Student: The target is an archaeal YopX domain-containing protein: MNQRETKYRAWDRIRKKMYYSAKFEFIIYSTMWFVRDRISKDILLDIGSGILMQYVGSKDKNKVEIYGGDIVENKEWGKGIVIWDEIGFDIESIKWKRRSLSDWDLPDFLKKGEVIGDIYKNKDLLKNGK

The starting binder is a nanobody: QVQLQESGGGLVQAGGSLRLSCAASERTLSIKRTGWFRQAPGREREFLAQISLQFGITYYAESVKDRTTISRDNAKNTVYLEMNNLNADDTGIYFCAAKRRRRGYEASDYDYWGQGTQVTVSS

In silico complex, binder last:
Amino acid sequence: MNQRETKYRAWDRIRKKMYYSAKFEFIIYSTMWFVRDRISKDILLDIGSGILMQYVGSKDKNKVEIYGGDIVENKEWGKGIVIWDEIGFDIESIKWKRRSLSDWDLPDFLKKGEVIGDIYKNKDLLKNGK
Amino acid sequence: QVQLQESGGGLVQAGGSLRLSCAASERTLSIKRTGWFRQAPGREREFLAQISLQFGITYYAESVKDRTTISRDNAKNTVYLEMNNLNADDTGIYFCAAKRRRRGYEASDYDYWGQGTQVTVSS
Repeated sequence: MNQRETKYRAWDRIRKKMYYSAKFEFIIYSTMWFVRDRISKDILLDIGSGILMQYVGSKDKNKVEIYGGDIVENKEWGKGIVIWDEIGFDIESIKWKRRSLSDWDLPDFLKKGEVIGDIYKNKDLLKNGK
Repeated sequence: QVQLQESGGGLVQAGGSLRLSCAASERTLSIKRTGWFRQAPGREREFLAQISLQFGITYYAESVKDRTTISRDNAKNTVYLEMNNLNADDTGIYFCAAKRRRRGYEASDYDYWGQGTQVTVSS
């Protein structure tokens, strides 16, 4: 069994900027975390000013890496938010196509879906038109 | 165990409105969505609306979406249903239900149910 790839991103609530662990250094302890520049080692963001999100270990249909907080649109199932829920990733539906759940498969939903934004930069995508 | 209590039912005139409340016995993070269903005698339980407690995202059955509003007040552990322009077909027992899952609209997707409150629409 291959070890699952570990990646993060963090949203800066103040600067309105997203930082990815592919480009920045993420230091994570049990009760704190911070993001720093790889060269200067300056602290850019921490738990007090930001929101940490984890890579789910899957890419969408266009090979875009999927993180917690992403909004994914799937032609078969509908639109939902990728969230970390207790001990695992789950989908909070925004607009669901009312299909039977008998063939629901989270990995398949993500792999055949498309990331269309996230809940921090694209709040308007949470509306489903009443 | 979470207990749900509906209130606000009773006799309503045709053309009037209903305003129902669903109070949960405790604030629990495991409940993700709360919805409303209704059941007329001899009929299947009908989905009306649901709301995401975390995100406030609403979904309505097509048959009632133009006259129905679901809302929540997380500080009071309460979810509300308002339905306007009532007619005789709206008579039935209205149920509040809650679920641990973030998806699904079928009655079978719901884990906890209130006892129901009777709404009777008179002409």

Where do they meet?

Tutor: On target strands carrying hydrophobic Ile81, Ile83, Ile94 and Trp96 and acidic Asp85, Asp90 and Glu92, plus nearby loops and the C-terminal tail. Numbering is sequential along each chain, with no antibody scheme. All structures and binding effects here are predicted, not measured.

Student: What does R33Q+Y105K do to the nanobody?

Tutor: The pair is expected to help, and this variant becomes the parent sequence. In CDR1, Gln33 hydrogen-bonds to target Glu92, replacing arginine's salt bridge there and its bonds to Ser93. In CDR3, Lys105 gives up tyrosine's hold on target Trp96 and bonds to the Arg99 backbone. Neither mutation can be credited alone.

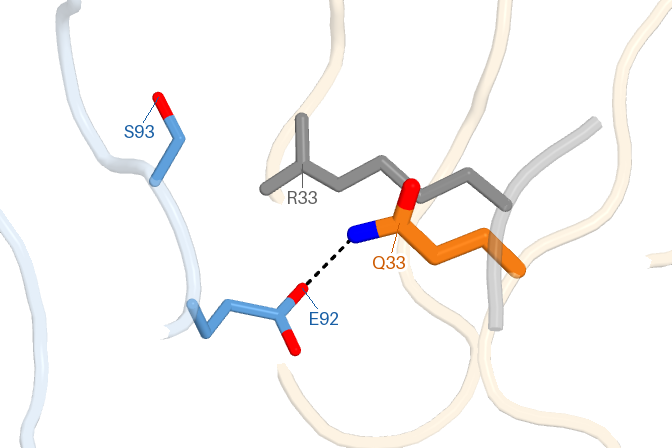
R33Q near target Glu92 and Ser93, with the old side chain gray, the new one orange and target residues blue. Throughout, dashed lines are the polar contacts of just the one model drawn; only those that persist from model to model count as bonds in the text.

Student: What about K32R in CDR1?

Tutor: The modelled interface deteriorates. Arginine forms the same salt bridges to target Asp85 and Glu86 as lysine, so the contacts don't explain the loss.

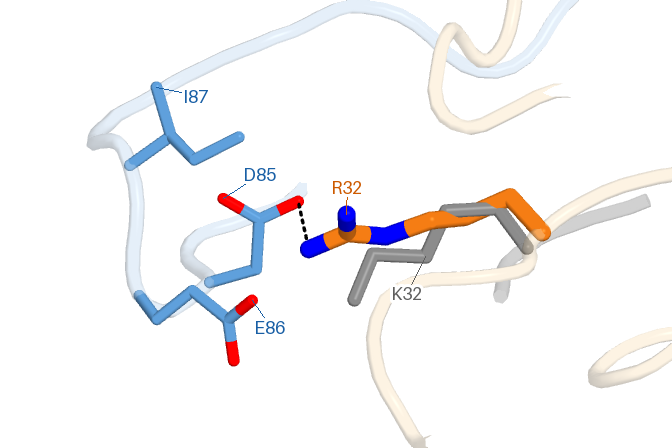
K32R beside target Asp85, Glu86 and Ile87.

Student: And S52T+R103L?

Tutor: That variant is far inferior by the score, with no reliable pose. In the parent sequence, CDR2's Ser52 hydrogen-bonds to target Glu92, while CDR3's Arg103 pairs with target Asp90 and Asp103. Leucine cannot form salt bridges, and threonine's extra methyl might crowd its site; either could be responsible.

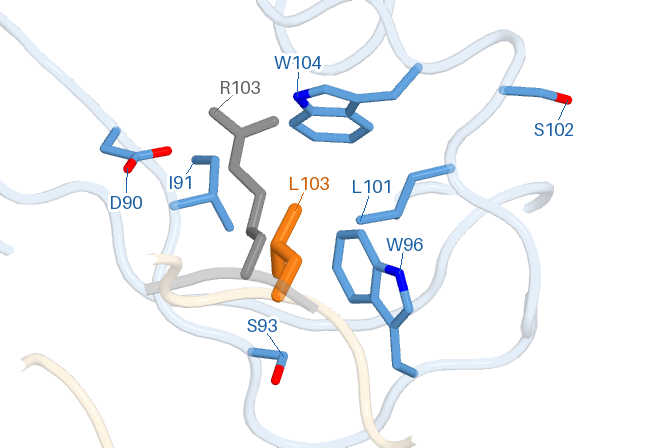
R103L with target Asp90, Trp96, Leu101 and Trp104.

Student: How does I57V fare in CDR2?

Tutor: It is expected to hurt. Valine still rests against target Ile94 and also touches Leu126, so no partner is lost. Perhaps the smaller side chain fills this hydrophobic spot less well.

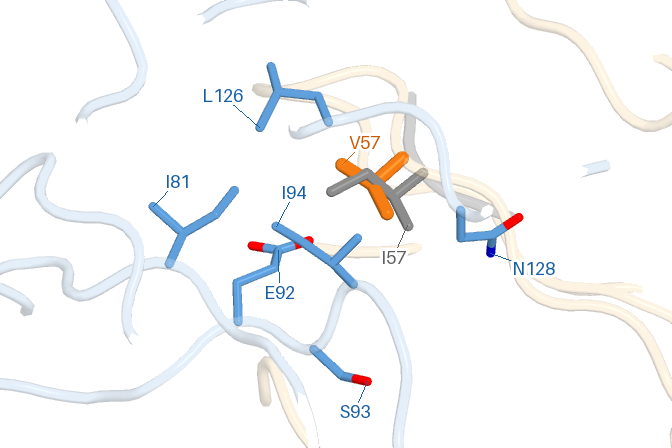
I57V near target Ile94 and Leu126.

Student: And nearby F55L?

Tutor: The modelled interface deteriorates sharply, leaving no dependable placement for the nanobody. Its Phe55 lies against target Ile81, Ile83, Glu92 and Ile119. Leucine is hydrophobic too, so the ring's size and flat face probably matter.

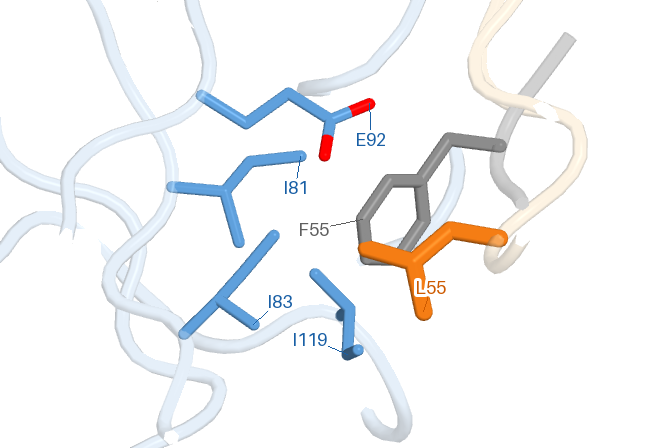
F55L among target Ile81, Ile83, Glu92 and Ile119.

Student: What happens with Y59W+R102Y?

Tutor: Together they are expected to hurt badly, and the pose becomes uncertain. The binder's Tyr59, in CDR2, touches and hydrogen-bonds to target Ser93; its Arg102, in CDR3, forms salt bridges with Asp85 and Glu92. The larger rings may fit poorly, but their effects can't be separated.

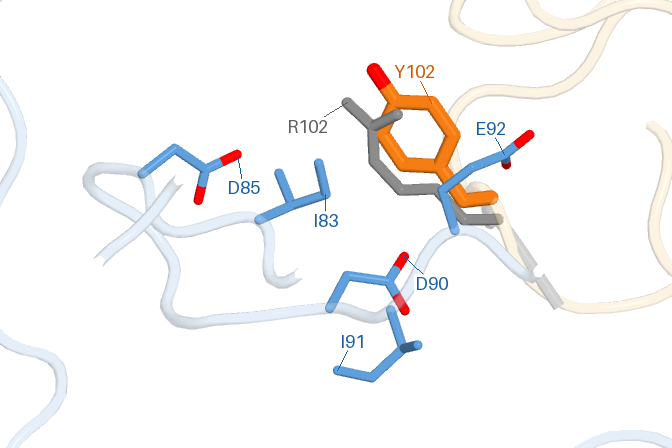
R102Y with target Ile83, Asp85, Asp90 and Glu92.

Student: What about Y59N alone?

Tutor: It is about level by the score, so the parent sequence stays. Asparagine trades the contact with target Ser93 for a hydrogen bond to Asn128, and binder Ile57 reaches target Leu126. These gains may offset the loss.

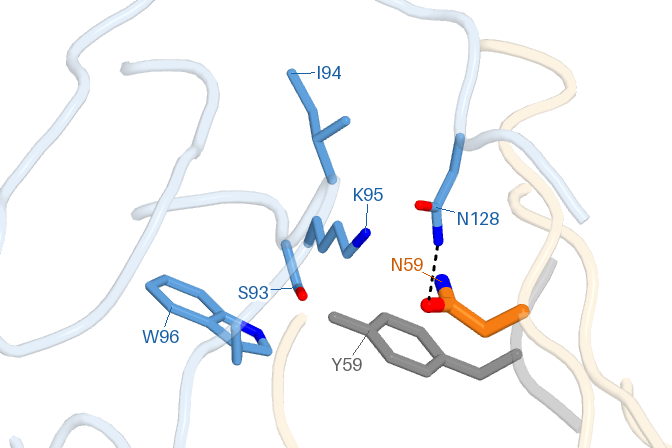
Y59N near target Ser93 and Asn128.

Student: And R102D?

Tutor: The modelled interface improves, and R102D is carried forward. Arginine's salt bridges to target Asp85 and Glu92 go, along with its packing around Ile83 and Ile91. Aspartate instead hydrogen-bonds to target Ser93 and Trp96, while binder Tyr59 gains a bond to the Lys95 backbone. A short hydrogen-bond acceptor apparently suits this position, even with target acids nearby.

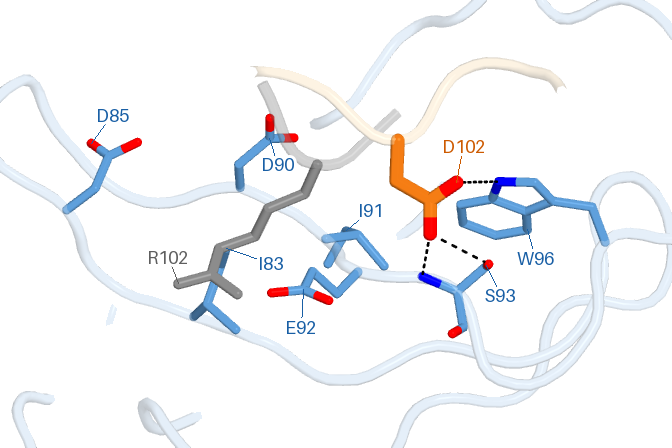
R102D with target Asp85, Glu92, Ser93 and Trp96.

Student: Does E106Q in CDR3 change anything?

Tutor: Predicted binding is essentially unchanged, and the mutation isn't kept. Glutamate's salt bridge to target Arg99 dwindles to a glancing contact with glutamine, suggesting that this charge pair contributes little.

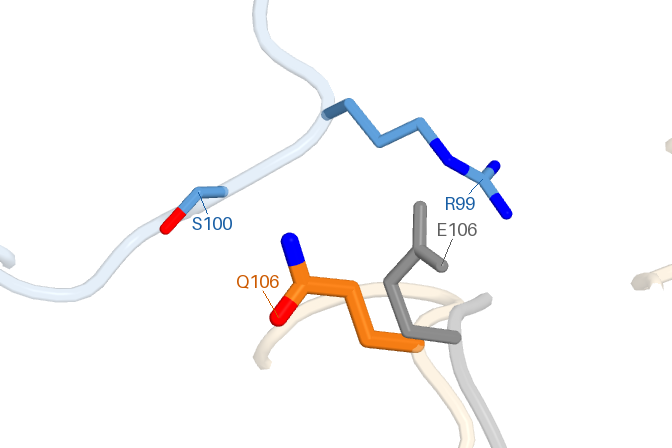
E106Q beside target Arg99 and Ser100.

Student: What does Q33K do?

Tutor: This variant is inferior by the score. Lysine lies against target Glu92 and bonds to Ser93, but glutamine's hydrogen bond to Glu92 is gone. Binder Tyr59 also loses its bonds along target Ser93 to Lys95. Neutral glutamine may fit this polar network better.

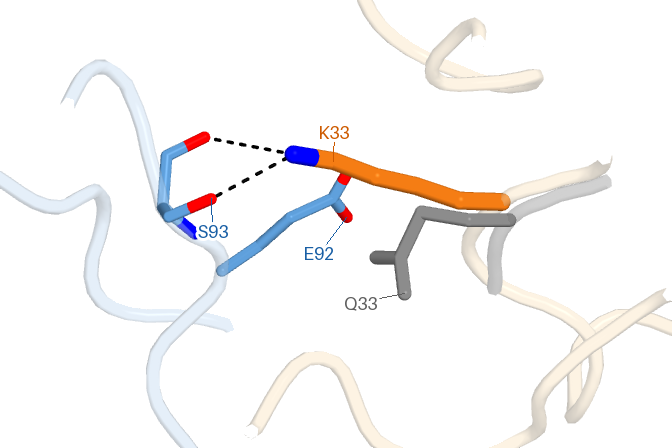
Q33K next to target Glu92 and Ser93.

Student: How about D102I?

Tutor: It is expected to hurt. The pose shifts, and isoleucine settles against target Ile83, Ile91 and the neighboring acids. Aspartate's bonds to Ser93 and Trp96 disappear, as do those from binder Tyr59 to that strand. The new packing evidently doesn't repay the loss.

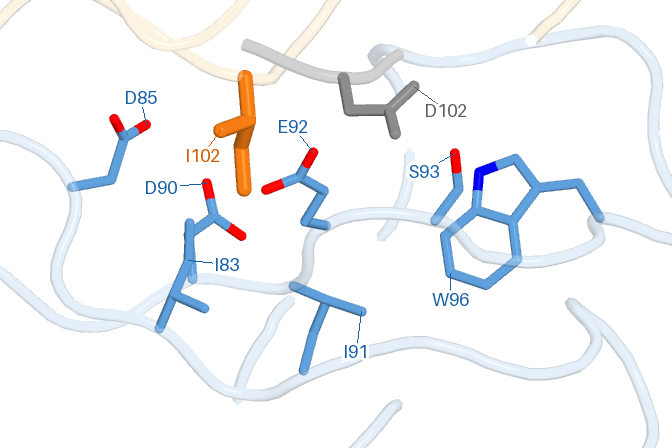
D102I with target Ile83, Ile91, Ser93 and Trp96.

Student: And D102S?

Tutor: Here the modelled interface deteriorates greatly. Serine merely rests on target Glu92, without aspartate's bonds to Ser93 and Trp96, and binder Tyr59 loses bonds to Ser93 and Ile94. Being small and polar seems insufficient; the carboxylate's reach and geometry probably count.

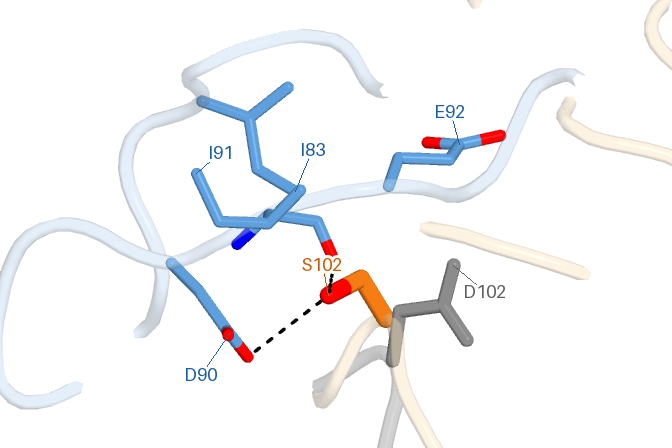
D102S near target Ile83 and Glu92, with the old binder laid onto the new pose.

Student: What comes of Y59I?

Tutor: Isoleucine is inferior by the score. It only grazes target Ser93, whereas tyrosine packs against Ser93 and Lys95 and hydrogen-bonds along that stretch. Binder Asp102 also loses its bonds to target Trp96. Since asparagine was tolerated, though in an earlier parent sequence, a polar group may matter more here than a ring.

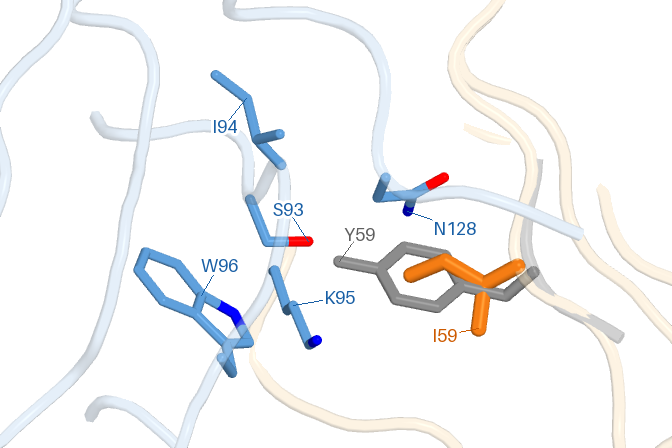
Y59I with target Ser93, Ile94 and Lys95.

Student: And R101P+D102Y, both in CDR3?

Tutor: The expected harm is large, and no convincing pose emerges. Binder Arg101 only brushes target Ile87 and Asp90, but proline could distort the loop. Tyrosine removes the carboxylate that bonds to target Ser93 and Trp96. Either or both could explain the result.

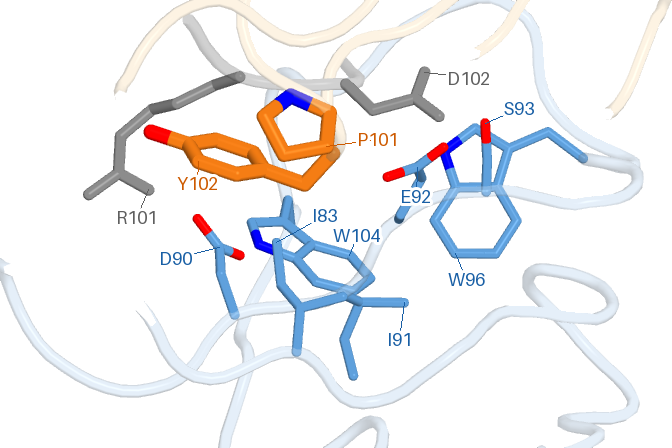
R101P+D102Y near target Asp90, Ser93 and Trp96.

Student: What about K105Y?

Tutor: That variant is superior by the score and becomes the parent sequence. Lysine has no stable target contact by this stage. The restored tyrosine packs against target Trp96, bonds to its backbone, and makes a main-chain hydrogen bond with Arg99. This plausibly outweighs binder Tyr59 losing its bonds along target Ser93 to Lys95. It also hints that R33Q drove the earlier paired gain, although the background has since changed.

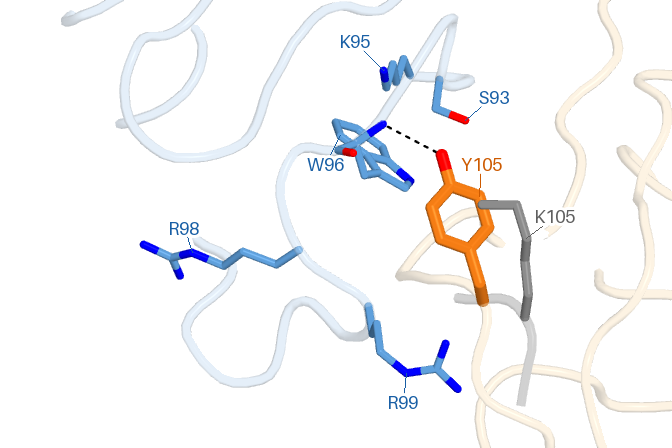
K105Y beside target Trp96 and Arg99.

Student: Which design is best overall?

Tutor: This last one, which differs from the start only by R33Q+R102D. It is far superior to the start by the score, with a confidently modelled interface: QVQLQESGGGLVQAGGSLRLSCAASERTLSIKQTGWFRQAPGREREFLAQISLQFGITYYAESVKDRTTISRDNAKNTVYLEMNNLNADDTGIYFCAAKRRDRGYEASDYDYWGQGTQVTVSS

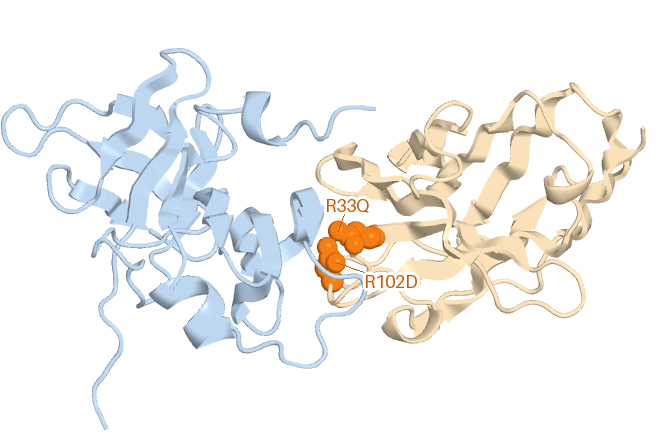
The final complex, with the target pale blue, the binder pale orange and side chains that differ from the start as orange spheres.

Student: So what does this target want from a binder?

Tutor: The predictions favor substantial hydrophobic side chains in CDR2: Phe55 over target Ile81, Ile83 and Ile119, and Ile57 against Ile94 and Leu126. In CDR3, they favor Asp102 hydrogen-bonding to target Ser93 and Trp96, with aromatic Tyr105 against that same tryptophan. In CDR1, lysine is preferred to arginine at 32, facing target Asp85, and glutamine to lysine at 33.

Binder Ser52 and Arg103, which meet target Glu92 and Asp90, look worth keeping, though they were only changed together. Position 59 seems to want a side chain capable of hydrogen bonding, while the charge at 106 appears dispensable.

The predictions argue against shrinking binder residues 55 or 57, replacing Asp102 with serine or a hydrophobic residue, and assuming that an acidic surface always rewards more positive charge.